# Changes to a minibinder against Lentibacillus flavin reductase (NADH)

Target, flavin reductase (NADH) from Lentibacillus: MLDDRLFRTAMGKFTTGVTIITAQVGEDVRGMTANAFMSVSLEPKLILVSVDRKATMNSYIEGSGEFAVSILNDQQQDMSAYFAGQINDERSINFEWFQGVPTVQGAIVRLICNVYTMTEAGDHILYVGQVKDLQVEDGDPLVFYGGEYRQVIDRIKAE

Starting binder: MDIRNMTVLGVYKYFFEKDGKKYLLKIVILRDKDGNIWARVFLFRIIDEKGKLKLLYEAFVKV

The two are predicted to dock like this:
């Protein structure tokens, strides 16, 4: 039987950005921190997010039929911590609606997605999202590696 | 009604203005496990420069 801690350690060696998945049903906005994100297709433009089956976000995505993915910049660690349930300071939350979908204001990338498919995969639900609109900003991303937040720096060139 | 057991078939959004105010009509089309088709309808007023949505009306109707 493959050990769970070893599996998580191995997955942590794959460096990712950090995203906030957001959705709205009625006036209720929900966000969650996620690093299980990947691009899928150019034609049509598809991405994938993997969401724990127990997360309340599932009902928001399913109820709204759409969601946003906000890729965080390196100054937004507090946003990541908040939506992961690690801090509770709501005064730091700055939503901005893009095409009628709540997004994290100031993110380096914001994607507006319709649900394209959804598939159960073990203890997660895979949402393939079709990207309907996007924005890209200058700046560096927030990085996640080995269970820790990291930053991007240029490689030091030998002279 | 618990929509977690439904499949989203489409999302349709219509932005409009009336009397200088901005609105969003959002319609979500769903199919339940028995194959019935439903529409979840939201009418929002867009109330600030950040685009925040205030709900004016919602309905969940079998089509």
């Amino acid at each position: 039987m493959l050990d769970d801690r070893l599996f998580r350690t191995a997955m942590g060696k794959f460096t990712t950005g950090v995203t906030i998945i957001t959705a709205q049903v009625g006036e209720d906005v929900r966000g969650m921190t996620a690093n299980a994100f990947m691009s899928v297709s150019l034609e049509p433009k598809l991405i994938l997010v993997s969401v724990d089956r127990k997360a309340t976000m599932n009902s928001y995505i399913e109820g709204s039929g759409e969601f946003a993915v906000s890729i965080l910049n390196d100054q937004q660690q507090d946003m990541s911590a908040y939506f992961a349930g690690q801090i509770n300071d709501e005064r730091s939350i700055n939503f901005e609606w893009f095409q009628g979908v709540p997004t994290v204001q100031g993110a380096i990338v914001r994607l507006i997605c319709n649900v394209y498919t959804m598939t159960e995969a073990g203890d997660h639900i895979l949402y393939v999202g079709q990207v309907k609109d996007l924005q890209v900003e200058d700046g560096d991303p927030l990085v996640f590696y080995g269970g820790e937040y990291r930053q991007v720096i240029d490689r030091i060139k030998a002279e | 009604m618990d929509i977690r057991n439904m499949t989203v078939l489409g999302v349709y959004k219509y932005f409009f203005e009336k009397d200088g105010k901005k609105y969003l009509l959002k319609i979500v089309i769903l199919r339940d496990k028995d194959g019935n088709i439903w529409a979840r309808v939201f009418l929002f007023r867009i109330i600030d420069e950040k685009g925040k949505l205030k709900l004016l009306y919602e309905a969940f109707v079998k089509v």

All structures and outcomes below are predictions from a structural model, and none was verified by experiment.

## The N-terminal loop and third strand

The first mutant carried I3V and was level with the starting design by the score. In the binder's N-terminal loop, I3 had rested against target G63. The shorter valine lay against neighbouring E62 instead, and binder R4 also reached E62. One helix contact apparently substituted for another, and the starting design remained the template for further changes.

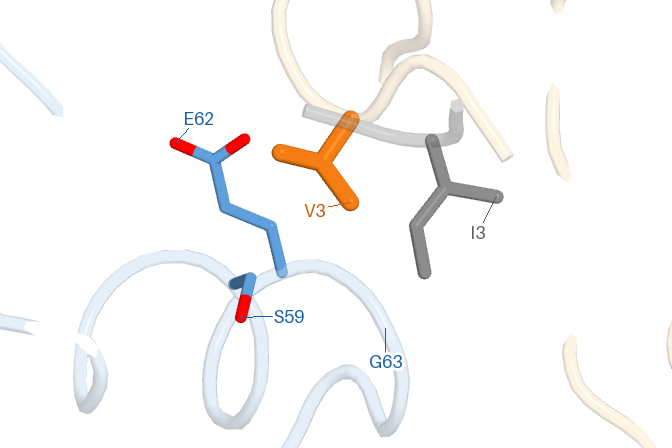
Binder change I3V near target S59, E62 and G63, with the old side chain in gray, the new one in orange and target residues in blue. In every panel, a dashed line is a polar contact in that particular model; some don't hold up in repeat predictions, and the text doesn't count them.

With F44L, in the binder's third strand, predicted binding was essentially unchanged. The phenyl ring had covered target loop residue G26, which the smaller leucine only grazed. Binder L55 gained contact with that glycine, possibly making up the difference. The change was not kept.

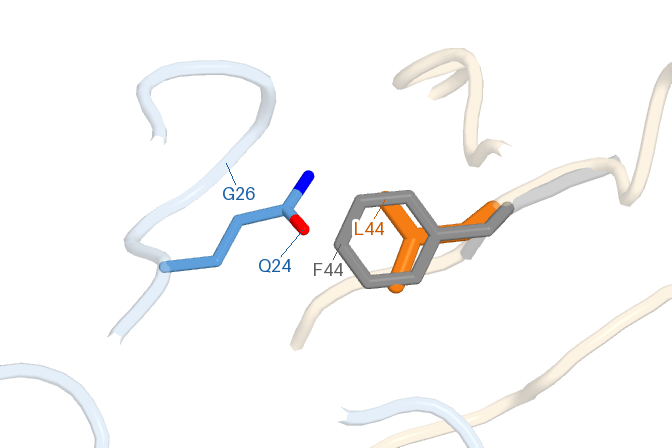
Binder change F44L beside target Q24 and G26.

## Around target W97

The G51A mutant was expected to be a much weaker binder. Both glycine and alanine at this loop position made only marginal contact with target W97, so the contacts did not explain the loss. Glycine can adopt backbone angles that are unfavourable for alanine, and the loop may need them to place binder K50 and K52 against W97. The template retained G51.

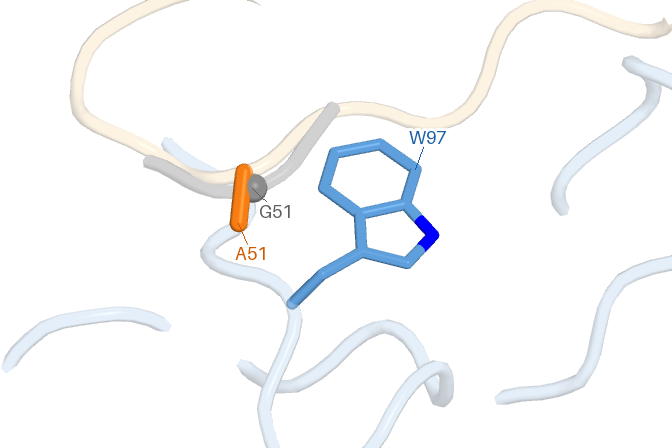
Binder change G51A next to target W97.

V11L and L53E together also made the modelled interaction much weaker. In the first strand, binder V11 had sat against target G65, whereas leucine met E66. In the fourth strand, glutamate kept the contact of L53 with target W97 and added G100, but put a charge against a largely nonpolar ring. Binder K13 and K26 both stopped packing against E66, and K26 lost its hydrogen bond to the target S64 backbone. Either change could have been responsible, and both were discarded.

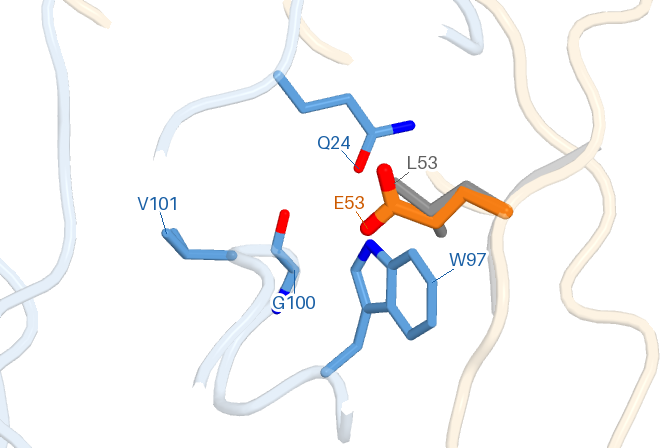
Binder change L53E among target Q24, W97, G100 and V101.

## The N-terminal loop and second strand

Combining I3V with I29L left the design about equal to the template by the score. This time V3 gave up the contact with target G63 without finding a stable replacement. Binder position 29, in the second strand, had no persistent target contact as either isoleucine or leucine. The result suggested that the contact made by position 3 was dispensable. Neither change was carried forward.

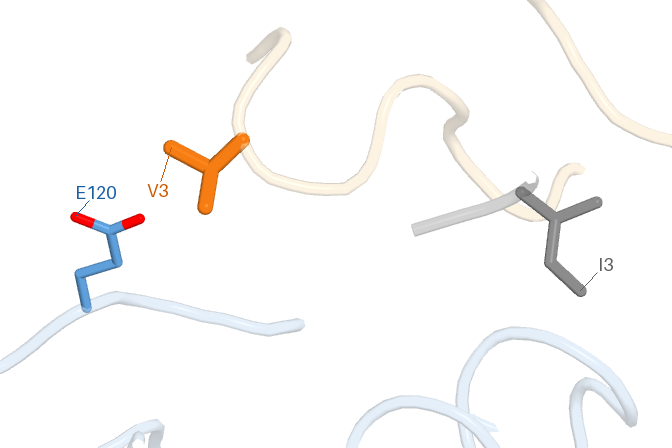
Binder change I3V with target E120, the old binder superimposed on the new pose.

## Around target E66

For the mutant with K13R and R40G, predicted binding was far weaker. In the first strand, binder K13 had lain against target E66, formed a salt bridge with it and donated a hydrogen bond to the Q99 backbone. Arginine kept the salt bridge but traded the other interactions for a hydrogen bond to target N114. In the third strand, glycine removed the light contact of R40 with target V25 and G63, and may also have destabilized the sheet.

Binder K26 switched its hydrogen bond from the target S64 backbone to that of G100, while binder K50 gained one to target Q105. The new bonds evidently did not offset the combined cost, and the template stayed as it was.

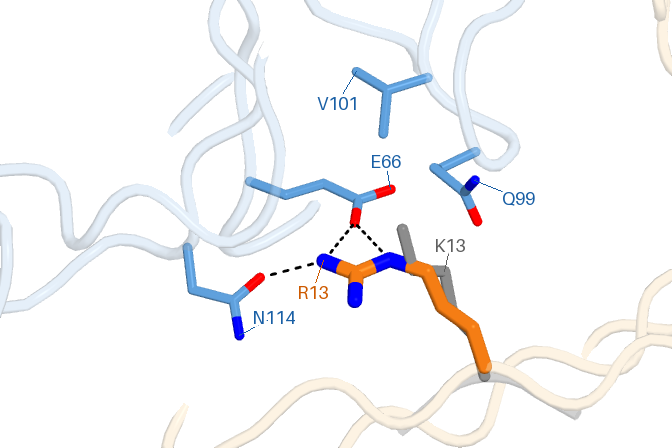
Binder change K13R with target E66, Q99, V101 and N114.

Pairing K13R with K26R likewise gave a design greatly inferior by the score. R13 again bonded to target N114 in place of Q99. In the second strand, R26 preserved the packing and salt bridge with target E66 but lost the hydrogen bond to the S64 backbone. Binder I3 and R4 picked up contacts with target E62.

Both salt bridges survived, so positive charge alone seemed insufficient here. The compact amino group of lysine may fit between E66 and nearby backbone carbonyls better than the broad guanidinium of arginine, although neither change was tested alone. Both lysines were retained.

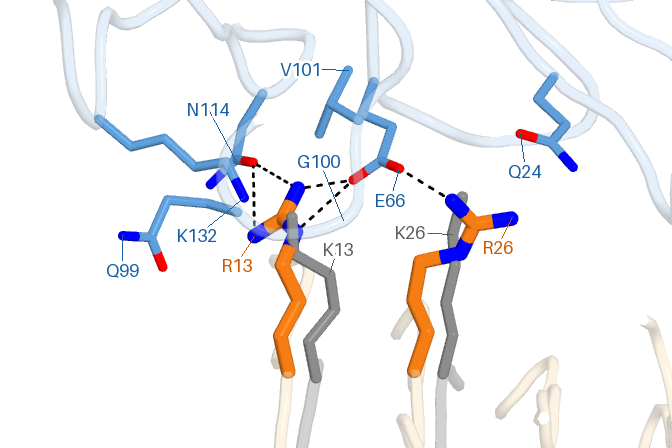
Binder changes K13R and K26R around target E66, with Q24, Q99, G100, V101, N114 and K132.

## The surfaces at target G65 and G26

The mutant combining V8I and F44Y was expected to be a stronger binder. In the first strand, V8 had contacted only target G65, while isoleucine, one carbon larger, also reached E62 and V115. Y44 kept an aromatic ring against target G26 and added a hydrogen bond to its backbone. Glycine leaves the main chain exposed, which can suit a flat ring bearing a hydroxyl. Either the wider packing or the new bond could have produced the gain, and this double mutant became the template.

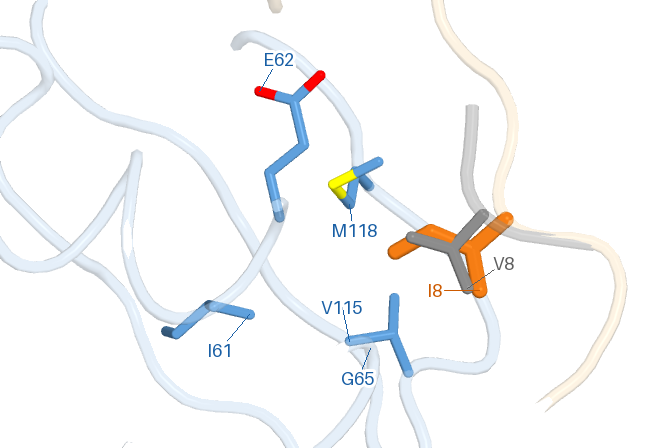
Binder change V8I with target I61, E62, G65, V115 and M118.

F42L made the modelled interaction weaker. Binder F42, near Y44 on the third strand, had lain across target V25 and G26, but leucine maintained no contact with the target. Binder I8 also lost its contact with target V115. The reach and flat face of the ring were probably needed to span this gap, and F42 was kept.

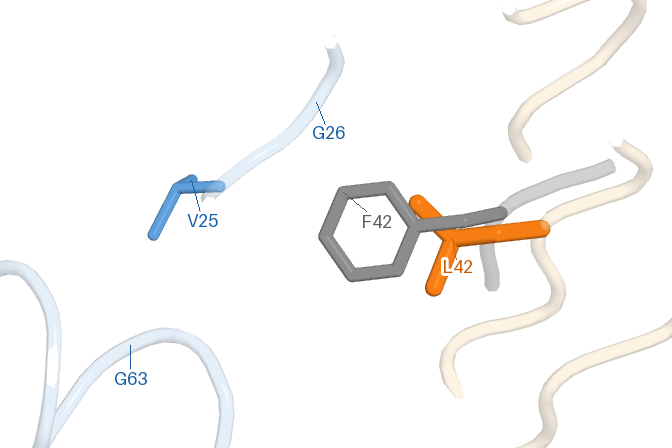
Binder change F42L facing target V25, G26 and G63.

## The target's Q99–G100 loop and its surroundings

The L24R mutant was inferior to the template by the score. Binder L24, in the second strand, had only brushed target G100. Arginine packed against that residue, formed a salt bridge with E66 and hydrogen-bonded to the Q99 backbone. Binder K13 and K26 gained hydrogen bonds to target N114 and S64, respectively.

However, K13 no longer packed against E66, and binder I8 came away from target E62 and G65. A third cation may have crowded partners already served by the lysines and shifted the sheet. The change was not adopted.

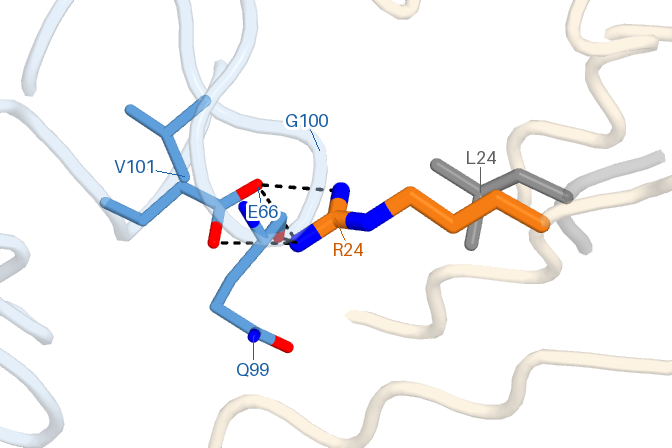
Binder change L24R with target E66, Q99, G100 and V101.

Predicted binding became much weaker when R40N and L53I were introduced together. N40 retained a faint contact with target G63 but none with V25, and binder F42 also lost V25. I53 still lay against target W97 and additionally touched Q24. These modest differences did not clearly account for so large a loss. Positions 40 and 53 had each now appeared in two strongly unfavourable mutants, but always alongside another change. The template kept R40 and L53.

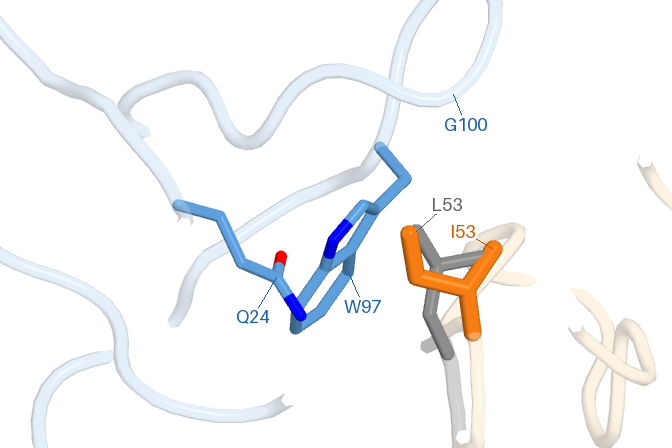
Binder change L53I near target Q24, W97 and G100.

## The N-terminal loop near target M118

On the updated template, I3V again made little difference to predicted binding. Where binder I3 had contacted target E62, valine settled against the nonpolar M118 and I125. Binder R4 packed against target E120 and formed a salt bridge with it, and binder K26 gained a hydrogen bond to target S64, while I8 lost E62. The loop appeared to have several roughly equivalent resting places, and I3 was retained.

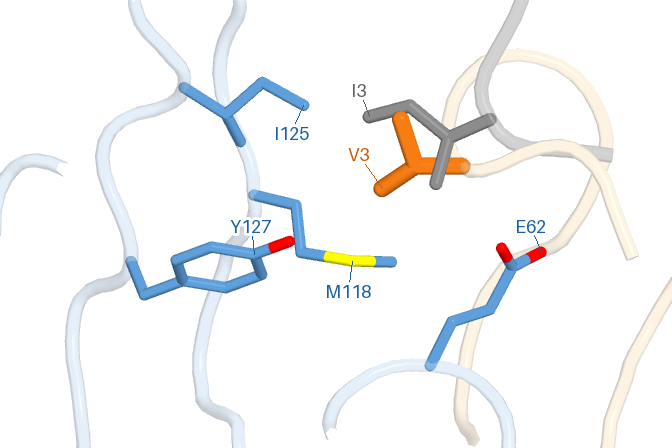
Binder change I3V with target E62, M118, I125 and Y127.

A mutant with I3Q and M6E, both in this loop, was also comparable to the template by the score. Glutamine reduced the contact with target E62 to a light touch, and position 6 merely skimmed target M118 as either methionine or glutamate. Elsewhere, binder R4 paired with target E120, binder I8 reached M118, and binder V28 met S64. Tolerance of two polar replacements suggested that these loop positions contributed little through hydrophobic packing. The template was unchanged.

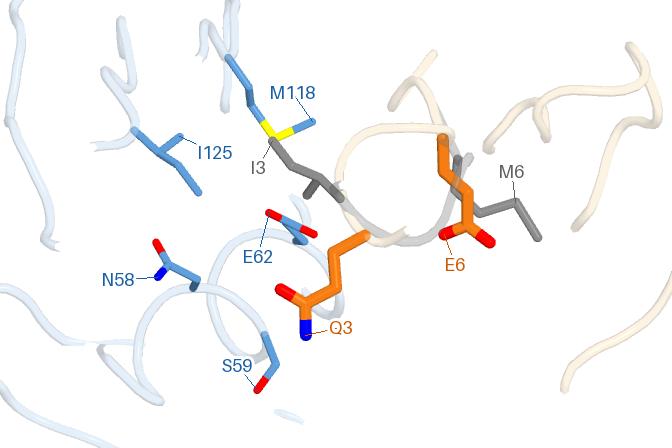
Binder changes I3Q and M6E near target N58, S59, E62, M118 and I125.

## The target helix at E62–S64

With K26F alone, the modelled interaction became weaker. Phenylalanine packed against target S64 and E66, but could supply neither the lysine's salt bridge to E66 nor its hydrogen bond to the S64 backbone. Binder V28 gained contact with S64, while K13 lost its packing against E66. Nonpolar bulk thus appeared a poor substitute for a charged hydrogen-bond donor, and K26 stayed.

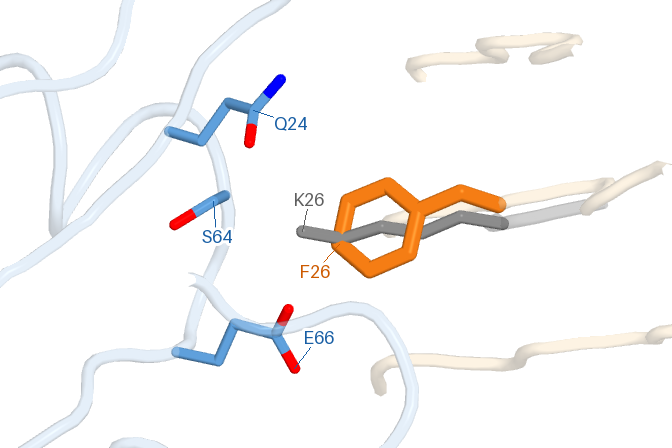
Binder change K26F with target Q24, S64 and E66.

L30Y was superior to the template by the score. Binder L30, in the second strand, had made no lasting contact with the target. The longer tyrosine hydrogen-bonded to the backbone of target E62 and G63, near the end of a helix, where carbonyls often lack partners. Binder V28 also settled against target S64, although I8 lost E62. The new backbone bonds were the likeliest source of the gain, and this mutant became the template.

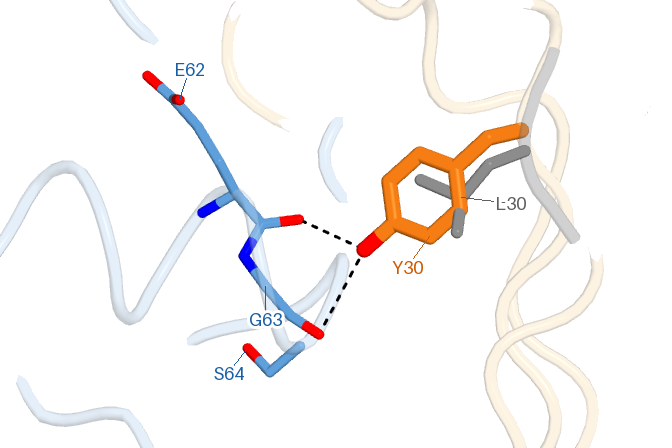
Binder change L30Y at target E62, G63 and S64.

## The fourth strand at target E27

L55F left predicted binding about the same. Leucine and phenylalanine both lay against target G26 and E27, and both hydrogen-bonded to E27 through the binder's backbone. Binder I8 regained target E62. A main-chain bond does not require a particular side chain, which may explain the tolerance, and the template retained L55.

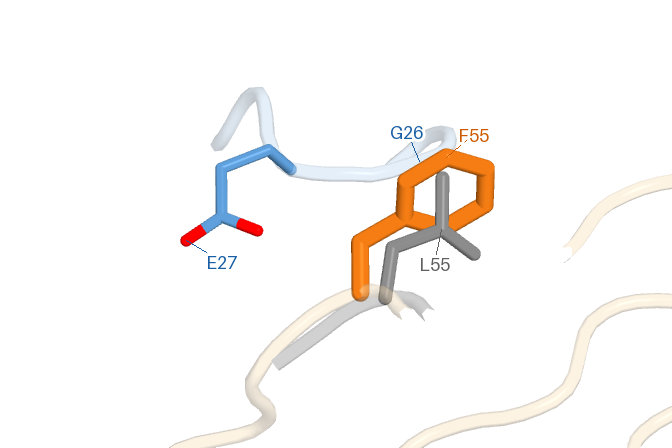
Binder change L55F beside target G26 and E27.

## The assembled interface

The best design overall carried V8I, L30Y and F44Y. It was expected to be a stronger binder than the starting design, and its interface was predicted with confidence.

Its sequence: MDIRNMTILGVYKYFFEKDGKKYLLKIVIYRDKDGNIWARVFLYRIIDEKGKLKLLYEAFVKV

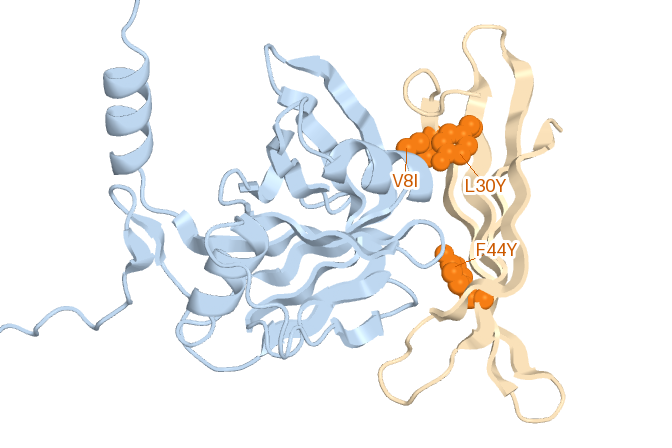
The complete final complex, with the target in pale blue, the binder in pale orange and side chains that differ from the start as orange spheres.

The predictions favoured a binder sheet that combined close packing with hydrogen bonds to the target's backbone. At target E66, they favoured lysines at binder positions 13 and 26, which also bonded to the backbone of target Q99 and S64. Tyrosine at position 30 suited the helix end at target E62 and G63. Aromatic rings at positions 42 and 44 covered target V25 and G26, and branched nonpolar residues at 8 and 11 covered G65, although the benefits of I8 and Y44 were seen only together. Target W97 was held by binder K50, K52 and L53, with glycine preferred at 51. Binder position 55 accepted leucine or phenylalanine, and position 3 tolerated every replacement tried.

The predictions argued against alanine at binder position 51, leucine in place of the ring at 42, phenylalanine at 26 and an extra arginine at 24. Exchanging the two lysines for arginine, or altering V11, R40 or L53, also warranted caution, though that evidence came only from double mutants.